The site on this target, ribosomal protein S18-alanine N-acetyltransferase from Rhodospirillales, poses a problem of mixed chemistry. On a largely helical surface, a phenylalanine and other nonpolar residues lie among aspartates, glutamines and an arginine. A binder has to cover the greasy parts while leaving the polar groups access to partners or water.

Target sequence: MSDETLTIRPVDGFDIPVLTALHAACFTAPWDQPWTQRSFAEVLQMPGAGACIAALGPEPVGFALARVVADEAELLLIGIHPEHRRAGYGRMLLDHMFKALRVAGAARLFLEVAENNPAATAFYRAAGFEPVGRRAKYYQGEDALVLAKALRAGIAETSK

Starting binder, a 90-residue minibinder: SKELLSEKMREIAREVYEYLEERYGEEDEIDYVEGPDEIQIWIRDILVNVKADINEDEVRAQVSRGEEYRRMNDVDAEEVIRVLREWLRR

Computed backbone of the complex, before any changes:
Amino acid sequence: MSDETLTIRPVDGFDIPVLTALHAACFTAPWDQPWTQRSFAEVLQMPGAGACIAALGPEPVGFALARVVADEAELLLIGIHPEHRRAGYGRMLLDHMFKALRVAGAARLFLEVAENNPAATAFYRAAGFEPVGRRAKYYQGEDALVLAKALRAGIAETSK
Amino acid sequence: SKELLSEKMREIAREVYEYLEERYGEEDEIDYVEGPDEIQIWIRDILVNVKADINEDEVRAQVSRGEEYRRMNDVDAEEVIRVLREWLRR
Repeated sequence: MSDETLTIRPVDGFDIPVLTALHAACFTAPWDQPWTQRSFAEVLQMPGAGACIAALGPEPVGFALARVVADEAELLLIGIHPEHRRAGYGRMLLDHMFKALRVAGAARLFLEVAENNPAATAFYRAAGFEPVGRRAKYYQGEDALVLAKALRAGIAETSK
Repeated sequence: SKELLSEKMREIAREVYEYLEERYGEEDEIDYVEGPDEIQIWIRDILVNVKADINEDEVRAQVSRGEEYRRMNDVDAEEVIRVLREWLRR
């Protein structure tokens, strides 16, 4: 049996150690805000919060965390372990999140990305996100772009 | 029943919390947080999760510190406390 197929599953509080380890491995830049075990625990208890883990067999290799309020969602974190960064895994995880958030009732998904992070911006744009705003983040001398993606087609407006 | 299992979960968590308060409460803060599906207890950098597993008709617990964890199925408070004693002595 091959354990090389990527699987993606929802998480609960028992997965917090795995999430903490994946975050530490994925977010090593000086401007990254490390999430602690307590940060994960608190966010996962918020209404509308959800997370998933991507794995190759028994090995966790990535994760994503989002929150839905009414018909809007925010992608809070997404990461693939550096040893498993291959074309397609990040996109597969993101596509899974699109489906899960759609089922949870979200019509749009928002995220923030540092303006000087062109690789992340290109990744999100390739996945159908478009810029919709900007936020000032003066502590690093750097702004964040706000990107958004429609999770449902505009058919609902035309079918009224 | 689901109500009985939830009450068992709360009783186990309360017993663990009371043990920690009695043994460590003078020097450590012990937090007790009840969420939608589980109860969390915090001491130092240790997290205890206690949850009712309706499908298995049992209470499950996990003790964790950072990336290290110990999971326990069909648990009582004494088992959780035993693991906590081991970890707090480290």

All structures and binding outcomes here are computed predictions, with no assay behind them.

The starting binder presents a sheet to the site. Its Asn49, Lys51, Arg60, Gln62 and Arg71 surround the target's Phe14, while its Trp42 lies against the target's Gln37, Arg38 and Ala41. Substitutions are always in the binder, and each design is made from and compared with the working design, the best so far.

## Design 1

What happens to affinity when Ala61Ser and Arg71Leu are introduced?

Prediction: Affinity holds steady. Binder position 61 only grazes the target's Phe14 either way. Leu71 still lies against that ring but lacks arginine's hydrogen bond to the Phe14 backbone, suggesting that this bond is dispensable. The starting binder remains the working design.

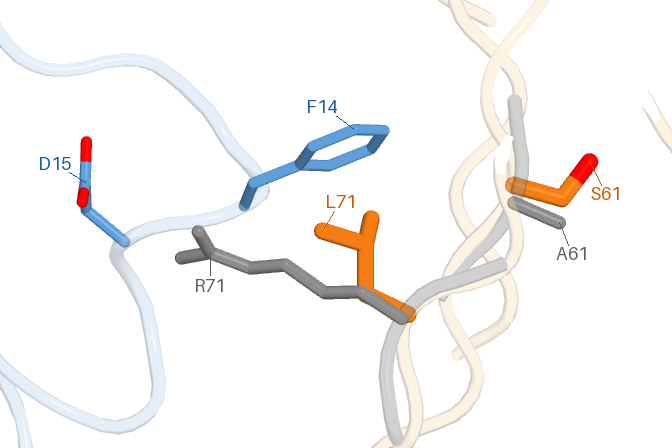
Arg71Leu and Ala61Ser near target Phe14 and Asp15, with old side chains gray, new ones orange and target residues blue. The close-ups each come from a single predicted structure, whose polar contacts are dashed; the text counts only contacts that most of the models share.

## Design 2

Is the Glu38Ala, Trp42Arg, Arg71Leu variant a stronger binder?

Prediction: No, it is far weaker, with no reliable bound structure. Leu71 is tolerated in Design 1, and the binder's Glu38 has only marginal contacts. Suspicion falls on Trp42Arg, which replaces a broad ring with a positive charge beside the target's Arg38.

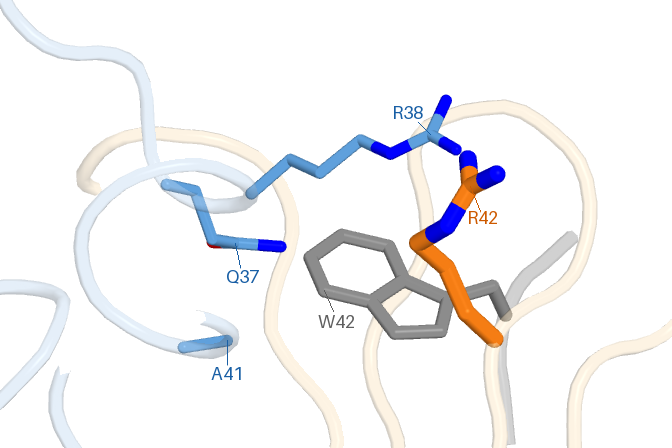
Trp42Arg with target Gln37, Arg38 and Ala41.

## Design 3

Judge the Ala61Val, Gly66Met, Arg71Lys variant: does binding drop?

Prediction: Yes, sharply, and the binder's placement becomes uncertain. Its Gly66 sits in a loop and hydrogen-bonds through the backbone to the target's Gln37. Methionine may disfavor that loop shape, though the three substitutions cannot be separated.

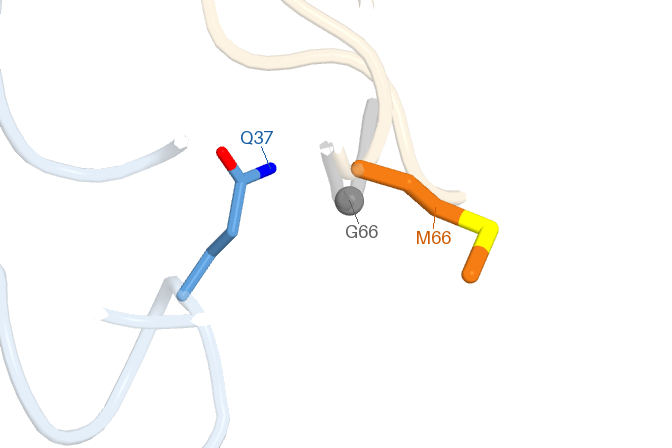
Gly66Met with target Gln37.

## Design 4

Is binding lower or higher after Leu47Gln?

Prediction: Much lower, with no dependable complex. The binder's Leu47, on the third strand, rests against the target's Gln37. Glutamine probably takes away nonpolar cover and adds an amide that is costly to shield from water.

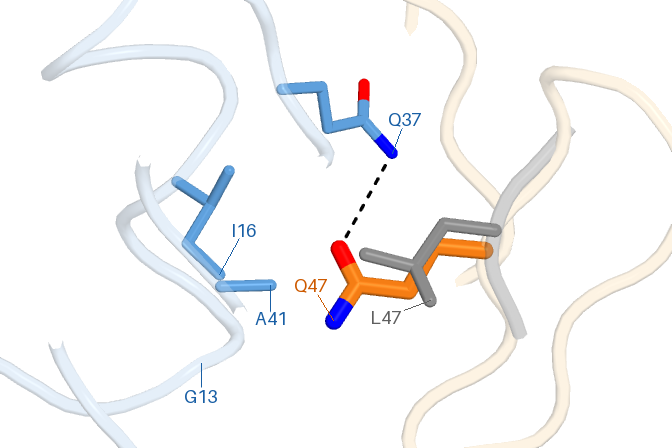
Leu47Gln with target Gly13, Ile16, Gln37 and Ala41.

## Design 5

Do Ala61Ile, Gly66Arg and Arg71His together strengthen binding?

Prediction: No, binding gets weaker, and the bound arrangement is uncertain. As in Design 3, the binder's loop glycine beside the target's Gln37 gains a long side chain. That may be the cause, but both designs also alter two binder residues near the target's Phe14.

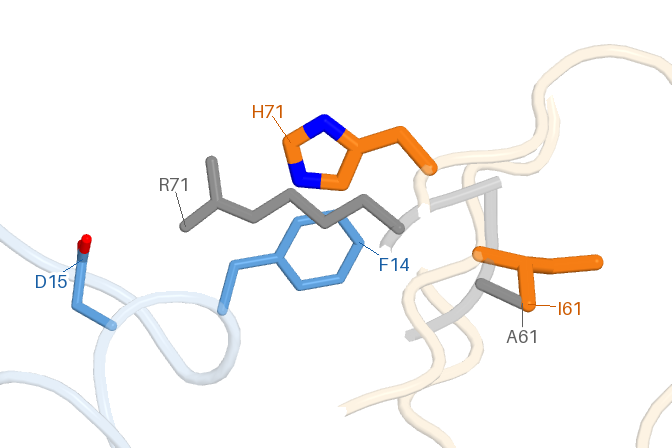
Arg71His and Ala61Ile with target Phe14 and Asp15.

## Design 6

Would Trp42Tyr with Ser64Thr hurt the binder's grip?

Prediction: Yes, it would weaken binding severely, leaving no trustworthy complex. Both binder residues originally meet the target's Gln37, Trp42 by packing and Ser64 by a hydrogen bond. Either a smaller ring or an added methyl could disturb that fit.

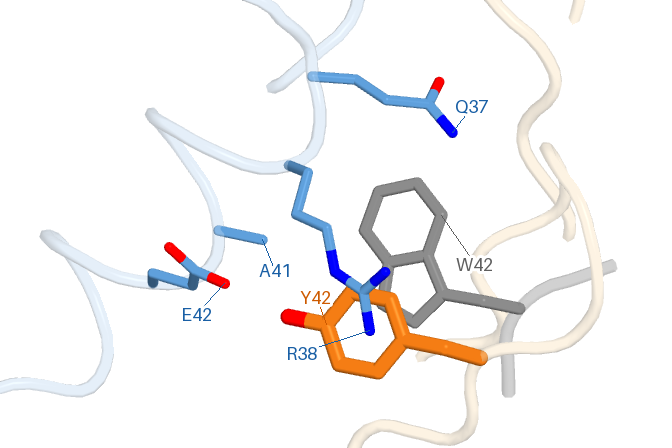
Trp42Tyr with target Gln37, Arg38, Ala41 and Glu42.

## Design 7

What happens to affinity when Glu67Gly is introduced?

Prediction: Affinity rises. The binder's loop glutamate lies against the target's nonpolar Ala21, whereas glycine only skims Ala21 and Pro17. Removing bulk and charge may let the sheet settle differently: binder Leu47 now reaches target Ile16, Ser64 reaches Pro17, and Gln40 hydrogen-bonds to Gln45. The binder's Gly66 loses its bond to the target's Gln37. This becomes the working design.

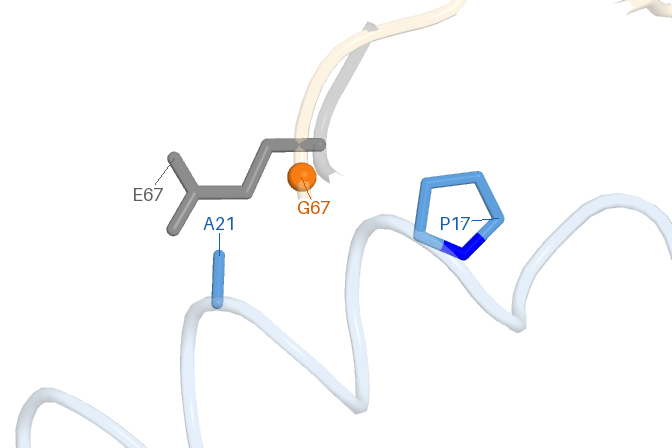
Glu67Gly with target Pro17 and Ala21.

## Design 8

Is the Pro36Gly, Asp57Gly, Val75Pro variant a stronger binder?

Prediction: Yes, stronger. Binder positions 36 and 75 lie in loops and 57 on the fourth strand, none in lasting contact with the target before or after. Contacts do not explain the gain, which may reflect backbone preferences. All three substitutions join the working design.

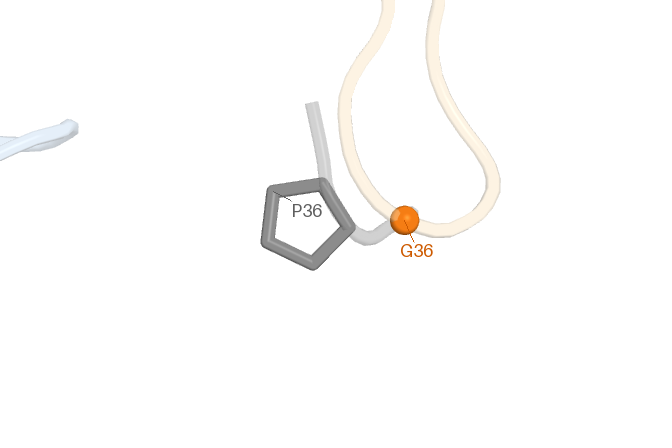
Pro36Gly, with no target residue close enough to draw.

## Design 9

Judge the Arg44Lys, Ser64Thr, Arg65Glu variant: does binding drop?

Prediction: Yes, steeply. The binder's Thr64 still rests on the target's Pro17 but loses serine's side-chain and backbone hydrogen bonds to Gln37, a plausible cause. Binder positions 44 and 65 have only faint contacts to begin with. Binder Leu47 also leaves target Ile16, and new contacts from binder Gln40 fail to compensate.

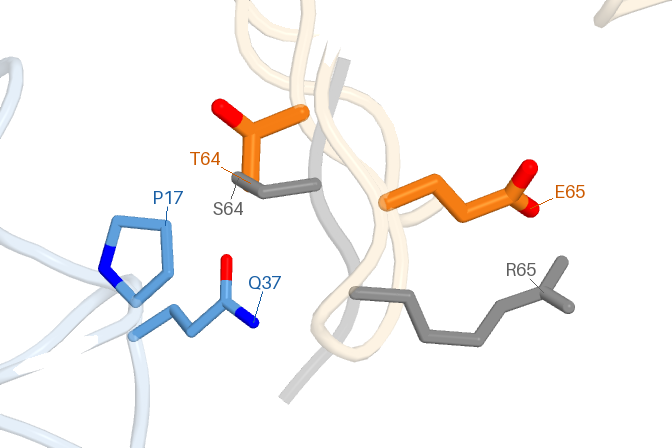
Ser64Thr and Arg65Glu with target Pro17 and Gln37.

## Design 10

Is binding lower or higher after Gln40Leu and Arg65Met?

Prediction: Far lower. The binder's Gln40 hydrogen-bonds to the target's Gln45, which leucine cannot do, and Leu40 makes little contact in exchange. Binder position 65 brushes the target's Gln37 either way. The lost bond is the visible difference, though removing the arginine could matter too.

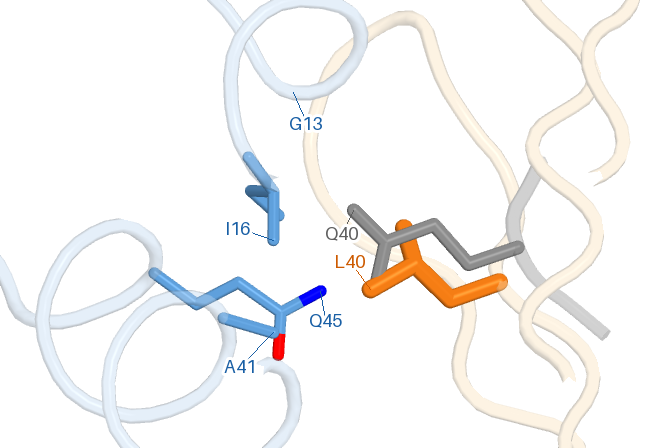
Gln40Leu with target Gly13, Ile16, Ala41 and Gln45.

## Design 11

Does Ile81Leu strengthen binding?

Prediction: No, binding stays about the same. This residue is in the binder's second helix and makes no persistent target contact in either form, so swapping nonpolar isomers plausibly changes little. The working design keeps isoleucine.

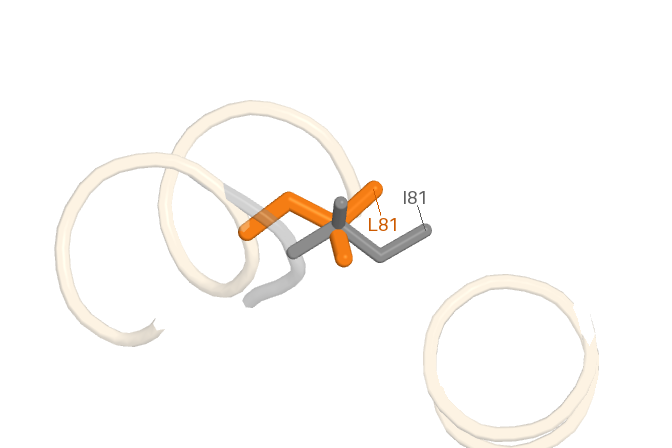
Ile81Leu, with no target residue near enough to show.

## Design 12

Would Trp42Tyr alone hurt the binder's grip?

Prediction: Yes, it would weaken binding greatly. Tyrosine still covers the target's Arg38 and Ala41 but no longer lies against Gln37, and the binder's Asn49 loses a hydrogen bond to the target's Gly13 backbone. Aromatic character is apparently not enough: the breadth of tryptophan's fused rings seems to matter.

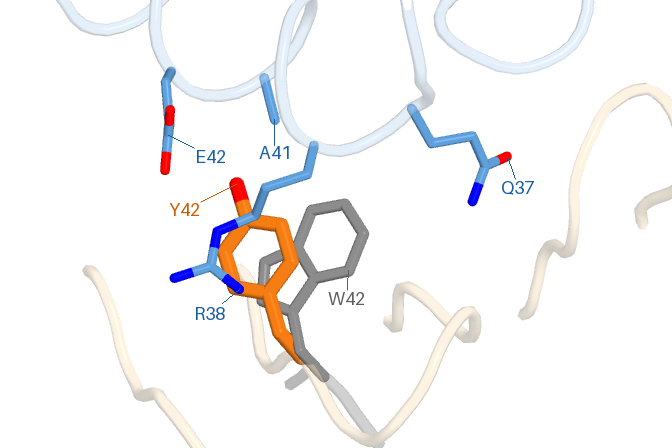
Trp42Tyr beside target Gln37, Arg38, Ala41 and Glu42.

## Design 13

What happens to affinity when Ala61Lys is introduced?

Prediction: Affinity is essentially unchanged. Like alanine, lysine hardly meets the target's Phe14. Binder Arg60 gains a salt bridge to target Asp12 while binder Arg71 loses its bond to the Phe14 backbone, changes that may offset each other. The working design keeps alanine.

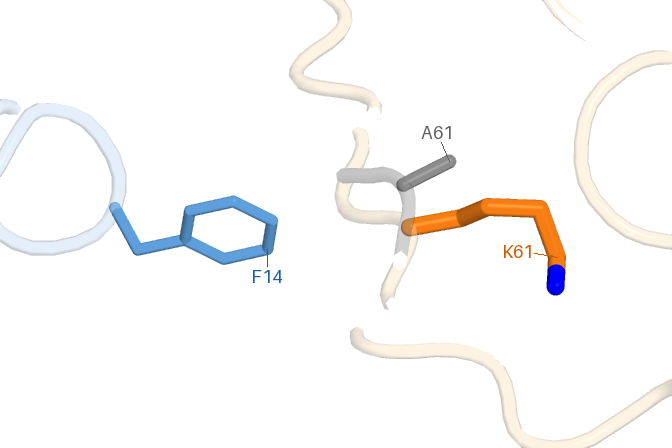
Ala61Lys with target Phe14.

## Design 14

Is the Gln62Thr, Arg65Lys, Gly66Ser variant a stronger binder?

Prediction: No, it is much weaker. The binder's Gln62 both lies against the target's Phe14 and hydrogen-bonds to its backbone. The shorter threonine keeps only the packing, and binder Arg71 also lets go of that backbone. Binder positions 65 and 66 remain peripheral, but losing the loop glycine could contribute.

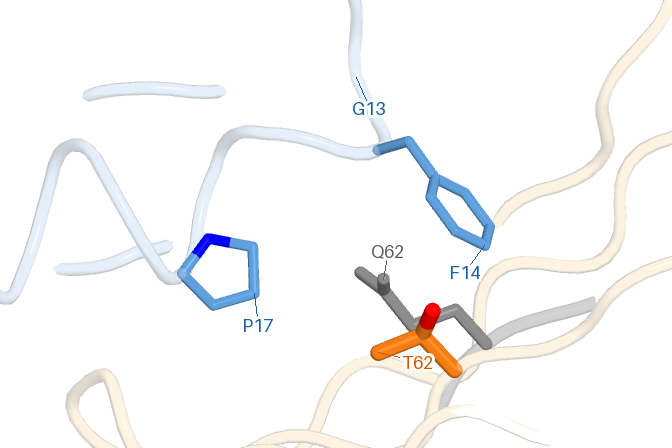
Gln62Thr with target Gly13, Phe14 and Pro17.

## Design 15

Judge the Gln62Ala, Gly66Ile, Arg85Glu variant: does binding drop?

Prediction: Yes, heavily, and no convincing complex forms. Alanine cannot supply glutamine's hydrogen bond to the target's Phe14, and isoleucine may crowd the binder loop near the target's Thr20 and Gln37. The binder's helical Arg85 has no regular target contact, making it a less likely cause.

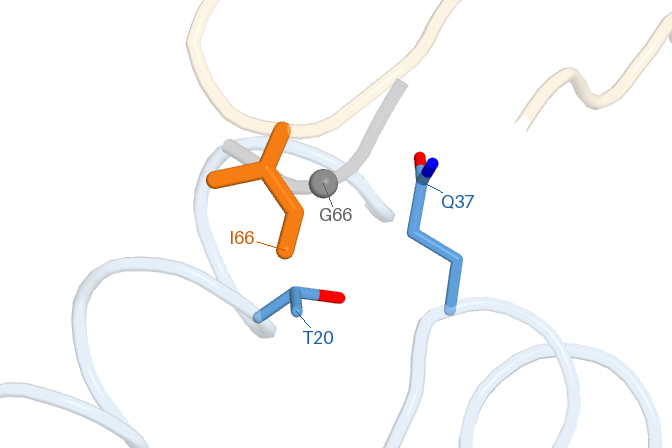
Gly66Ile with target Thr20 and Gln37.

## Design 16

Is binding lower or higher after Asp28Val and Arg44Gly?

Prediction: Higher. The binder's loop Arg44 only grazes the target's Arg38, whereas Gly44 hydrogen-bonds to it through the backbone. Removing a like charge may help, though Val28, which stays clear of the target, could contribute indirectly. Binder Glu29 takes over the salt bridge to Arg38 from Asp31, and binder Arg71 gains one to target Asp15. Binder Ser64 keeps only its side-chain bond to target Gln37. Both substitutions enter the working design.

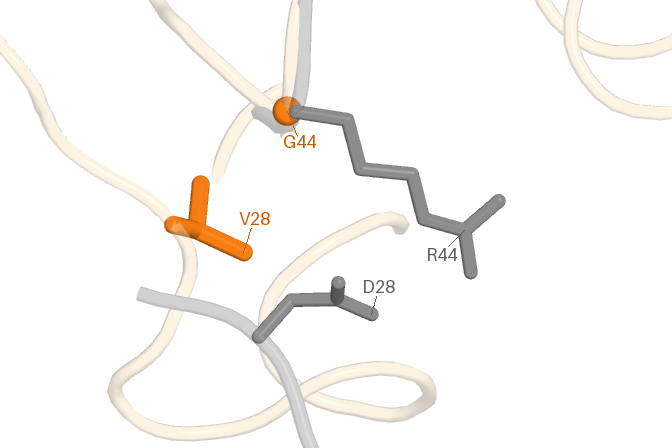
Arg44Gly and Asp28Val, with no target residue close enough to draw.

## Design 17

Does Ser64Ile strengthen binding?

Prediction: No, binding gets far weaker, with no reliable placement. The binder's Ser64 fits against the target's Pro17 while hydrogen-bonding to Gln37. Isoleucine removes the hydroxyl and adds branched bulk. Since both threonine-containing designs also fare poorly, size may matter as well as polarity.

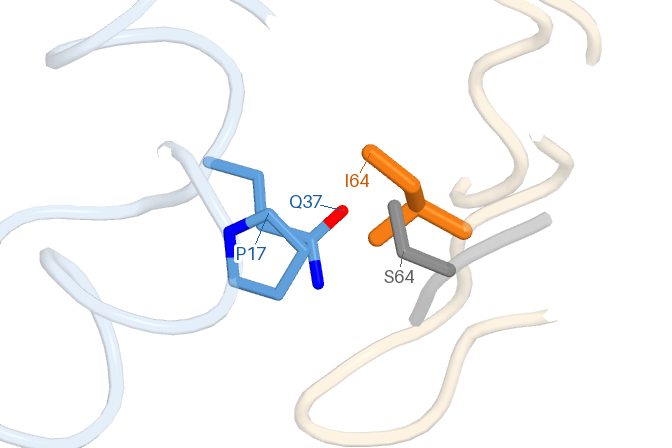
Ser64Ile with target Pro17 and Gln37.

## Design 18

Would Gln40His, Arg60Met and Tyr69Leu together hurt the binder's grip?

Prediction: No, binding should hold steady. Binder position 40 now makes only glancing contacts with either side chain. Met60 keeps the packing on target Phe14 without arginine's salt bridge to Asp12, and Leu69 covers target Pro17 but not Val18. Binder Arg71 loses its polar contacts, perhaps offset by new backbone hydrogen bonds from binder Asp45 and Ser64 to target Gln37. The working design stands.

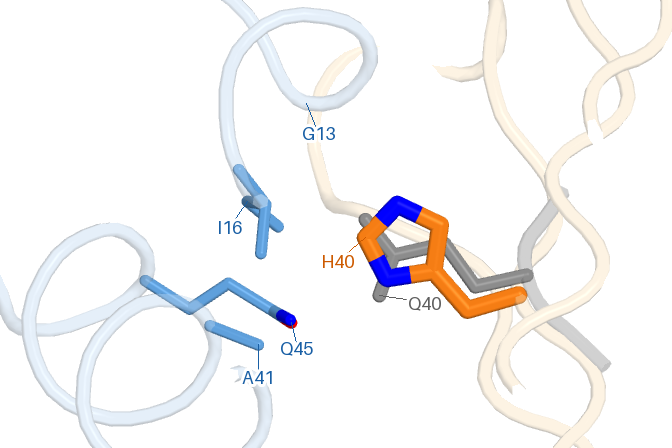
Gln40His with target Gly13, Ile16, Ala41 and Gln45.

## What this target wants

The best overall is Design 16, which carries Asp28Val, Pro36Gly, Arg44Gly, Asp57Gly, Glu67Gly and Val75Pro. It is predicted to bind far better than the starting binder, with a confidently modelled interface.

Final sequence: SKELLSEKMREIAREVYEYLEERYGEEVEIDYVEGGDEIQIWIGDILVNVKADINEGEVRAQVSRGGEYRRMNDPDAEEVIRVLREWLRR

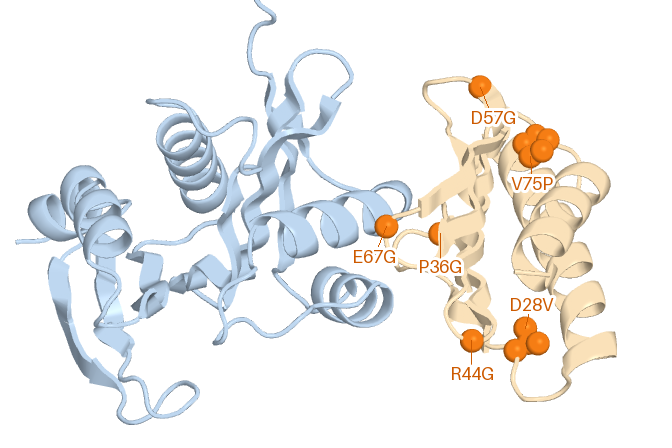
The whole final complex, with the target pale blue, the binder pale orange and side chains that differ from the start as orange spheres.

The predictions favor a broad tryptophan at binder position 42 across the target's Gln37, Arg38 and Ala41, nonpolar leucine at 47 against Ile16, and a small serine at 64 between Pro17 and Gln37. Single substitutions support these choices most directly, along with glycine at 67.

Around the target's Phe14, they favor side chains that combine packing with polar contacts: binder Asn49, Lys51 and, on evidence from combined substitutions, Gln62. Binder Arg60 and Arg71 pair with target Asp12 and Asp15, and Tyr69 covers Pro17 and Val18, but these three appear more replaceable. Near the target's Arg38, the favored arrangement is the binder's acidic Glu29 and the backbone of Gly44.

The predictions argue against shrinking binder residue 42, making 47 polar or enlarging 64. More tentatively, they disfavor replacing the binder's Gly66 or placing positive charge beside the target's Arg38.